Client: What surface of the target does the binder cover?

Consultant: The target is a MaoC-like dehydratase from Saccharopolyspora erythraea. Our 65-residue minibinder lays a helix across a patch of helices and loops, and pairs a strand with an exposed strand edge beside it. All structures and binding effects here are computed predictions, not measurements.

Client: The target sequence is: MEIDPAVIGRSYPGVAPHPVGAGEIARFADAIGDPHPAYRDAEAARAAGHPAVVAPPTYPIVLCGAALERLMADPELNPGGLAMVHRGQSFDIRRPIRAGDHLQVTPTITGLRVLAGVPALTVTTDISTVDGEPVCTATSSVALIPADAASSDAVGAGSGSA

The starting binder, our first parent sequence, is: MSFFAKLLRLVNKLLFKNLKKRVKVKINFDDFGPKGVSVELLDKPDDISKEEVKEVVEELKREYA

Computed backbone of the complex, before any changes:
């Protein structure tokens, strides 16, 4: 058995809060080709009603990618070094992420199933401020396949770490 | 530009005017195979029309085809 069902319910919190800087927001916006000034310029963000440079709504995907990478590094979960293929993604965005946030990012394995002989994980990632304010809940559905089979098929989470 | 980056940009464009509200979005890749992707707004503000959501999905399908 490549994936032990006993892993359901495990959480992999980051070892330290993630400080969000305006620079990383702008770099994400650049990578997806979105020129909106609120993602780069504090005055433009304020004019749009945000207290600081604001992240694009899908920015949580960056935090999810890092969280999934941490989860898949657990040898009790993934002793065979299987690669992820992204099958689905949801975001429940309570408010946008913005520069100056300090976020605790915690993925939890909330499901495991086998689809046509291929293991698939459901991972729910809680993104909250260090004070416990909920910001976003993201759910990722990923299939796990041998690493050599994954290289051409992945709909990546960005950054190339999936 | 990768397909995934294009997807993210188009979803952001759809959602940007509503960033002050709670928004729930679901993106599925495997429900369509070669037909592309579905996008669903589960708690859609009134000022995002069904036509706007359709246009995002149709643009993604053109990119995938």
């Amino acid at each position: 058995m490549e994936i032990d069902p006993a892993v359901i319910g495990r959480s992999y919190p980051g070892v330290a809060p993630h400080p969000v800087g305006a620079g990383e927001i702008a770099r994400f916006a650049d990578a997806i080709g979105d020129p909106h000034p609120a993602y780069r310029d504090a005055e433009a963000a304020r004019a749009a009603g945000h207290p600081a440079v604001v992240a694009p709504p899908t920015y949580p995907i960056v935090l999810c990618g890092a969280a999934l990478e941490r989860l898949m590094a657990d040898p009790e979960l993934n002793p065979g070094g299987l690669a992820m293929v992204h099958r689905g993604q949801s975001f429940d965005i309570r408010r946008p992420i913005r520069a100056g946030d300090h976020l605790q990012v915690t993925p939890t394995i909330t499901g495991l199933r086998v689809l046509a002989g291929v293991p698939a994980l459901t991972v729910t990632t809680d993104i909250s401020t260090v004070d416990g304010e909920p910001v976003c809940t993201a759910t990722s559905s990923v299939a796990l396949i041998p690493a050599d089979a994954a290289s051409s098929d992945a709909v990546g989470a960005g950054s190339g770490s999936a | 530009m990768s397909f995934f980056a294009k997807l993210l940009r188009l979803v952001n464009k759809l959602l940007f005017k509503n960033l002050k509200k709670r928004v729930k979005v679901k993106i599925n890749f495997d429900d369509f195979g070669p037909k592309g992707v579905s996008v669903e707004l589960l708690d859609k503000p009134d000022d995002i029309s069904k036509e706007e959501v359709k246009e995002v999905v149709e643009e993604l399908k053109r990119e995938y085809a």

What about phenylalanine in place of the binder's Asn12, with threonine in place of Ile27?

Consultant: Asn12, in the helix, hydrogen-bonds to target Thr58 and rests against Pro56 and Pro57; Ile27, in the strand, pairs backbones with target Gln89. Predicted affinity falls sharply, and no reliable pose emerges. A bulky ring may not fit at 12, though either substitution could be responsible.

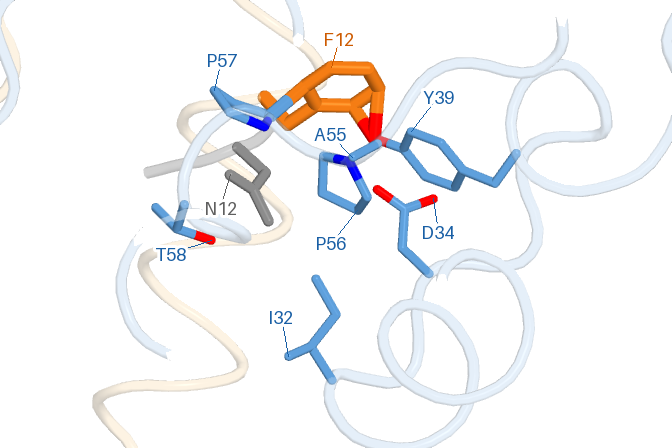
Phenylalanine in place of Asn12 near target Pro56, Pro57 and Thr58, with the old side chain gray, the new orange and target residues blue. The close-ups each come from a single predicted structure, whose polar contacts are dashed; a bond that most other predictions lack is treated as absent in the text.

Client: Tyrosine in place of Arg9, and alanine in place of Val23?

Consultant: Arg9, in the helix, lies against target Ile32, Gly33 and Asp34; Val23, in the strand, makes a backbone hydrogen bond with target Ile93. Predicted affinity hardly moves. Tyrosine still reaches Gly33 and Asp34, and alanine keeps the backbone bond, which may explain the tolerance.

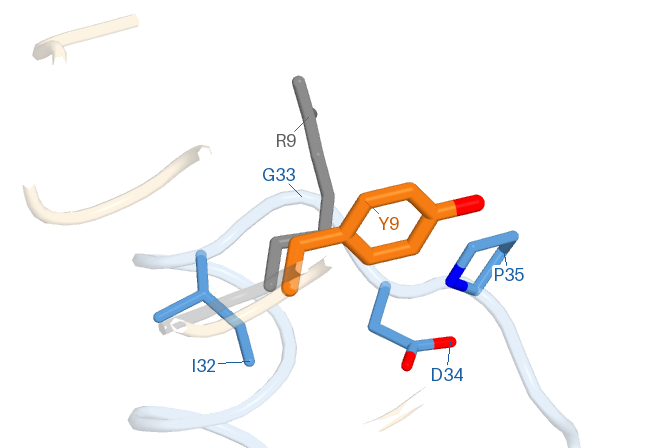
Tyrosine in place of Arg9, beside target Ile32, Gly33 and Asp34.

Client: Glutamine in place of Phe29, plus alanine in place of Asp30?

Consultant: Phe29 covers target His86, Arg87 and Gly88 and pairs backbones with Arg87, which the loop residue Asp30 only grazes. Predicted affinity holds steady. The ring's packing goes but the backbone bond stays, suggesting that strand pairing matters more here.

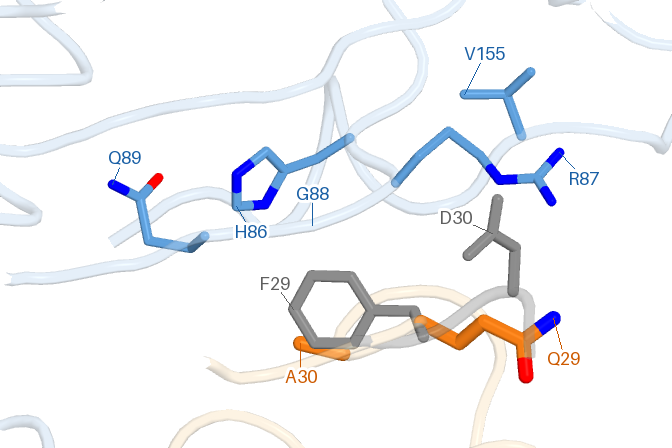
Glutamine in place of Phe29 and alanine in place of Asp30, near target His86, Arg87 and Gly88.

Client: Leucine in place of Ile27, alone?

Consultant: Isoleucine's contact is that backbone bond to target Gln89. Predicted affinity rises greatly, and this variant becomes the parent sequence. Leucine keeps the bond; elsewhere, binder Arg9 gains a hydrogen bond to target Gly33 and binder Phe4 loses target His86. These contacts hardly explain the gain, but leucine, branching farther from the backbone, may fit better.

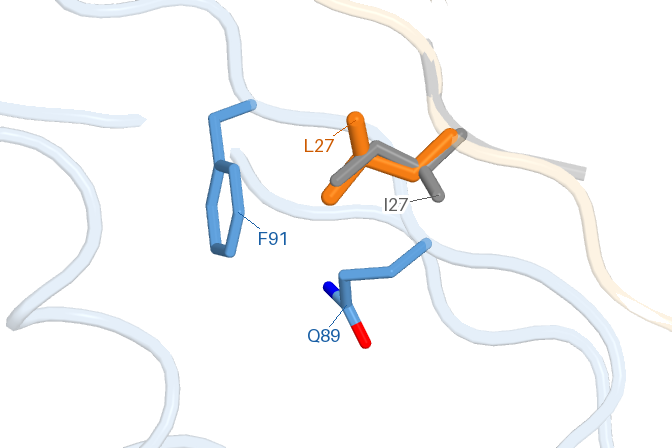
Leucine in place of Ile27, beside target Gln89 and Phe91.

Client: Histidine in place of Phe3, with glutamine in place of Lys20?

Consultant: Phe3, in the helix, has no lasting target contact, while Lys20, in a loop, touches target Gly49. There is a large decrease in predicted affinity. Gln20 hydrogen-bonds to Gly49's backbone and meets target His50, but binder Arg9 loses its bond to Gly33. The cause is unclear; Phe3 might support the binder's own fold.

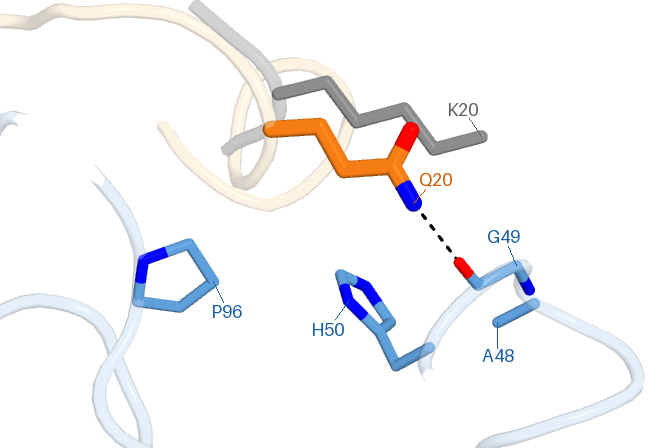
Glutamine in place of Lys20, near target Gly49 and His50.

Client: Asparagine in place of Arg9, and tyrosine in place of Phe16?

Consultant: Arg9 now touches target Ile32 and bonds to Gly33; Phe16, in the helix, sits against target His36, Ala38 and Tyr39. Predicted affinity increases, so both enter the parent sequence. Asn9 hydrogen-bonds to the backbones of Ile32 and Gly33, while Tyr16 retains His36 and Tyr39. A short amide and a hydroxyl-bearing ring plausibly suit these polar groups, though this variant cannot divide the credit.

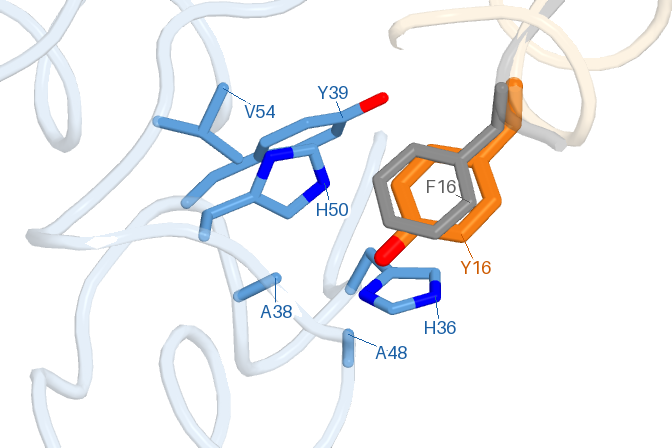
Tyrosine in place of Phe16, near target His36, Ala38 and Tyr39.

Client: Serine in place of Asn12, with glutamate in place of Lys35?

Consultant: Asn12 still holds target Pro56, Pro57 and Thr58, whereas Lys35, in a loop, makes no consistent contact. Predicted affinity falls steeply. Serine keeps Pro57 and the hydrogen bonds to Thr58 but packs less, and Glu35 stays off the target. Either the smaller side chain or the charge reversal could be costly.

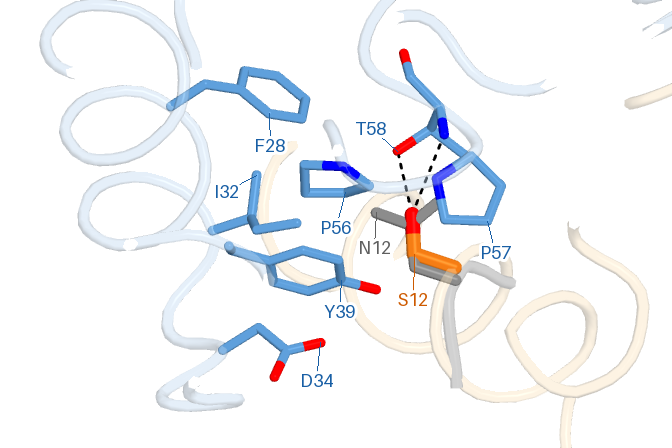
Serine in place of Asn12, near target Pro56, Pro57 and Thr58.

Client: Serine in place of Asn12 again, now with leucine in place of Val23?

Consultant: Asn12 starts with those same contacts, and Val23 with just its backbone bond to target Ile93. Predicted affinity rises, making this the parent sequence. Ser12 touches Pro57 and bonds to Thr58, and Leu23 adds packing against Ile93, a likely hydrophobic benefit. Serine's presence in both variants casts suspicion on Glu35 for the previous loss.

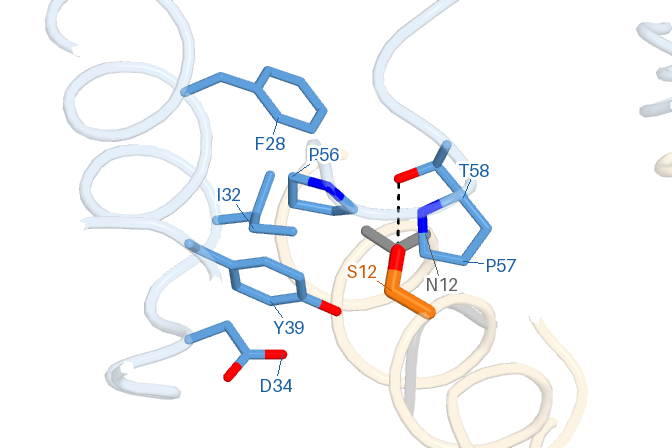
Serine in place of Asn12, beside target Pro57 and Thr58.

Client: Arginine in place of Leu8, and glutamine in place of Leu27?

Consultant: Leu8, in the helix, nestles against target Phe28, Ile32 and Thr58; Leu27 pairs with target Gln89. Predicted affinity decreases drastically, with no dependable pose. Burying a charge in that greasy patch is probably unfavorable, and losing Leu27 may also contribute.

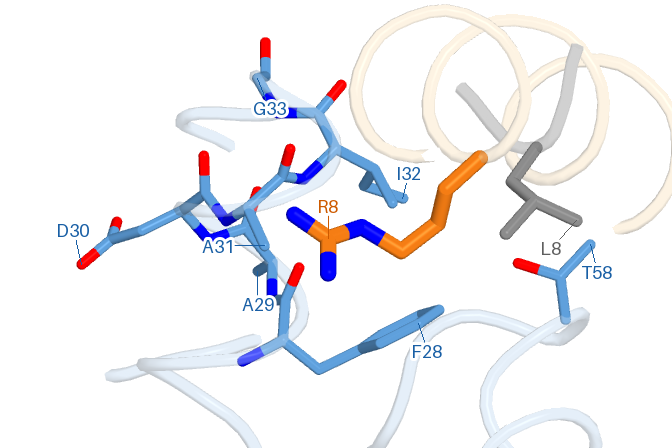
Arginine in place of Leu8, overlaid on the parent's pose near target Phe28, Ile32 and Thr58.

Client: Leucine in place of Met1?

Consultant: Met1, at the chain's tip, leans on target Ile32. Predicted affinity is essentially unchanged, so the parent stays. Leucine makes the same contact, and apparently either hydrophobic side chain serves.

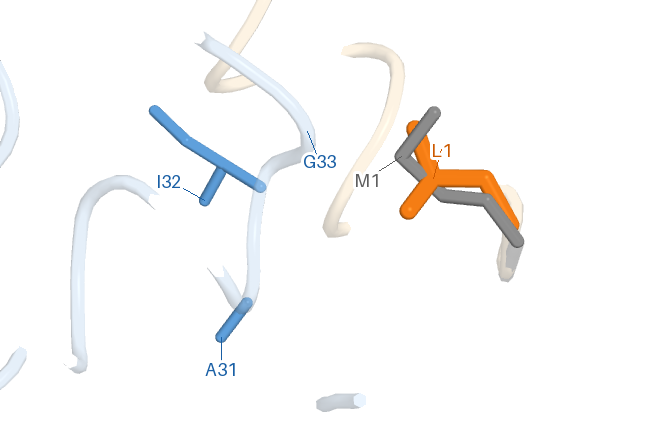
Leucine in place of Met1, beside target Ile32.

Client: Methionine in place of Leu23, with isoleucine in place of Leu27?

Consultant: These pair backbones with target Ile93 and Gln89 respectively, and Leu23 also packs against Ile93. Predicted affinity falls a long way. Both backbone bonds survive, but that packing disappears. Undoing the earlier favorable substitution at 27 probably accounts for at least part of the loss.

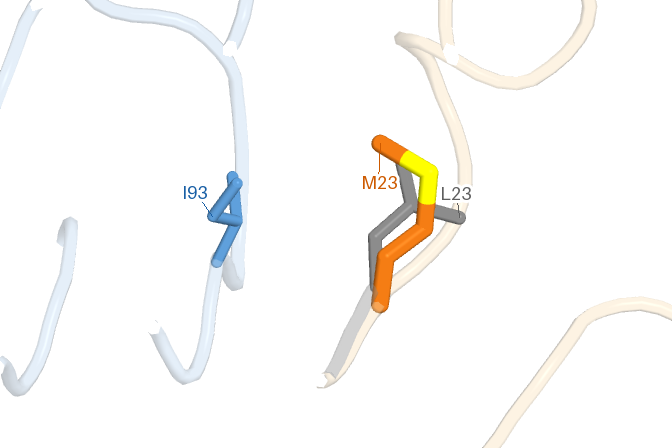
Methionine in place of Leu23, beside target Ile93.

Client: Proline in place of Lys44?

Consultant: Lys44 occupies a loop with no stable target contact. Predicted affinity decreases. Proline makes none either, so contacts offer no explanation; its rigid ring may strain the binder's loop.

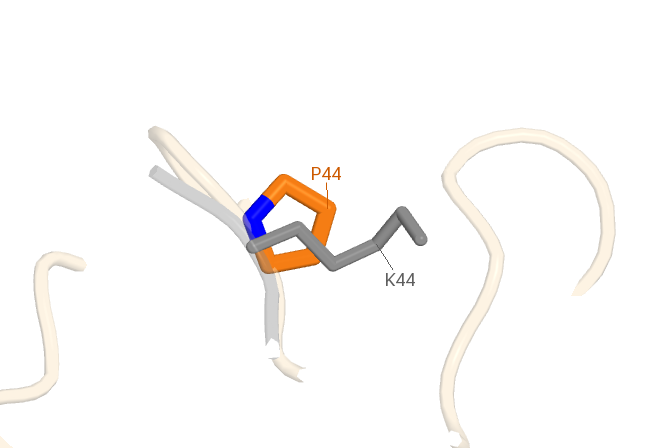
Proline in place of Lys44, with no target residue close enough to draw.

Client: Leucine in place of Phe4?

Consultant: Phe4, early in the helix, touches target Ile61. Predicted affinity stays about level. Leu4 loses that contact, but binder Leu8 picks it up, perhaps compensating.

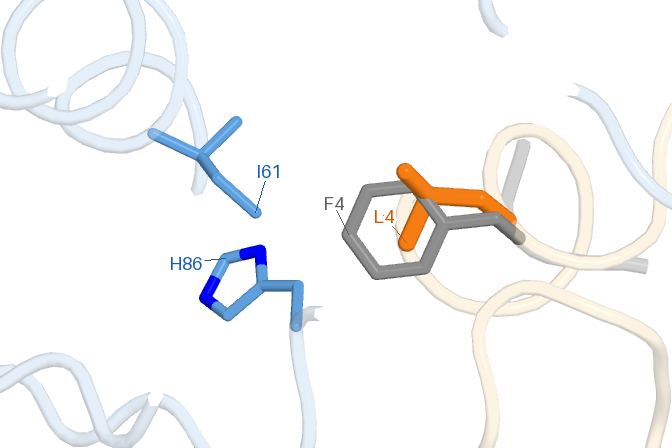
Leucine in place of Phe4, near target Ile61 and His86.

Client: Arginine in place of Asn9?

Consultant: Asn9 bonds to the backbones of target Ile32 and Gly33. Predicted affinity shows no real change. Arginine keeps the Gly33 bond and reaches target Asp34, which also forms a salt bridge with binder Lys13. This suggests Tyr16 mattered more in the earlier paired gain, although the parent has since changed.

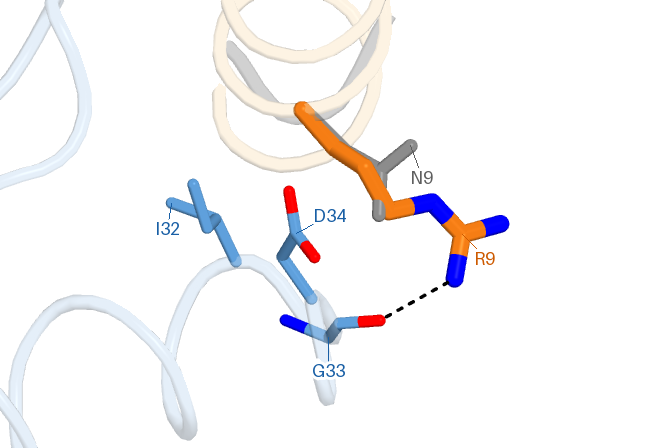
Arginine in place of Asn9, beside target Ile32, Gly33 and Asp34.

Client: Glutamine in place of Leu23, plus glutamate in place of Asp31?

Consultant: Leu23 both pairs with and packs against target Ile93; Asp31, in a loop, brushes target Val85. The fall in predicted affinity is large. Gln23 keeps only the backbone bond, Glu31 skims target Arg87, and binder Asn9 loses its bond to target Gly33. Lost hydrophobic packing is a plausible cause, though not isolated.

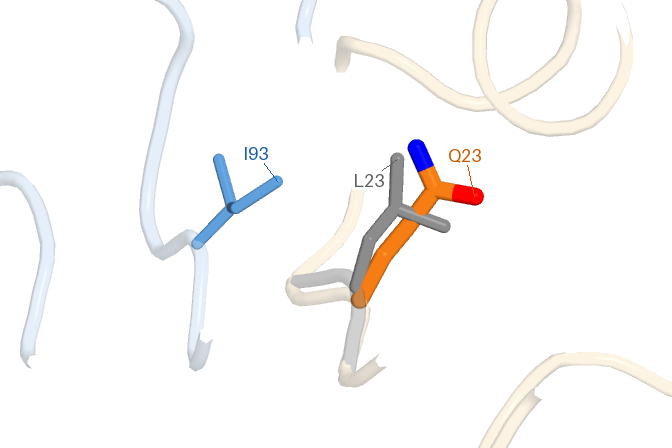
Glutamine in place of Leu23, beside target Ile93.

Client: Methionine in place of Leu19?

Consultant: Leu19, in the loop after the helix, contacts target His50 and Pro57. Predicted affinity remains much the same. Methionine additionally reaches target Val54 and Pro96, but its greater flexibility may offset the extra packing.

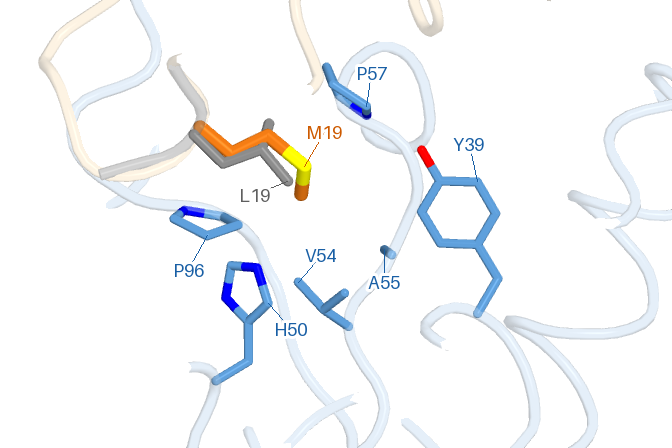
Methionine in place of Leu19, among target His50, Val54, Pro57 and Pro96.

Client: Which design is best overall?

Consultant: The parent sequence carrying Asn9, Ser12, Tyr16, Leu23 and Leu27. Its predicted affinity is far above the starting binder's, and its interface is modelled with confidence.

Its sequence is: MSFFAKLLNLVSKLLYKNLKKRLKVKLNFDDFGPKGVSVELLDKPDDISKEEVKEVVEELKREYA

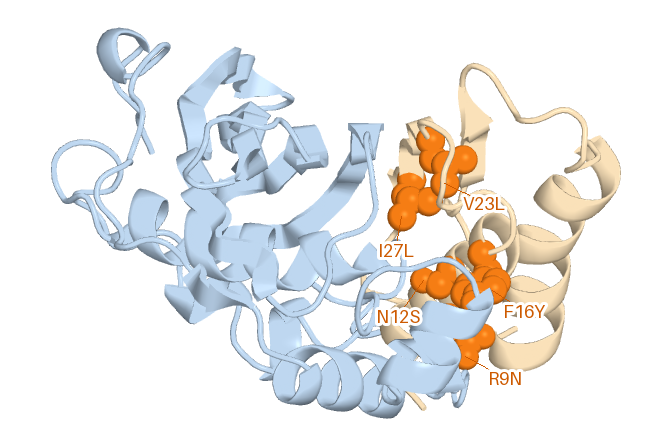
The final complex, target pale blue and binder pale orange, with side chains that differ from the start as orange spheres.

Client: So what does this target want from a binder?

Consultant: The predictions favor a strand pairing through binder positions 23, 25, 27 and 29 with target Ile93, Phe91, Gln89 and Arg87. Leucine at 27 has the clearest support, and leucine at 23 appears useful against Ile93.

Along the helix, they favor hydrophobic Leu8 against target Phe28 and Ile32, a small hydrogen-bonding side chain at 12 for target Thr58, and tyrosine at 16, which hydrogen-bonds to target His36 in the final model. Binder positions 1, 4, 9, 19 and 29 tolerate the alternatives tried.

They disfavor isoleucine at 27 and proline at 44. On weaker evidence from paired substitutions, they also discourage charge at 8, bulk at 12, methionine or glutamine at 23, polar residues at 27, glutamate at 35, and histidine at 3 combined with glutamine at 20.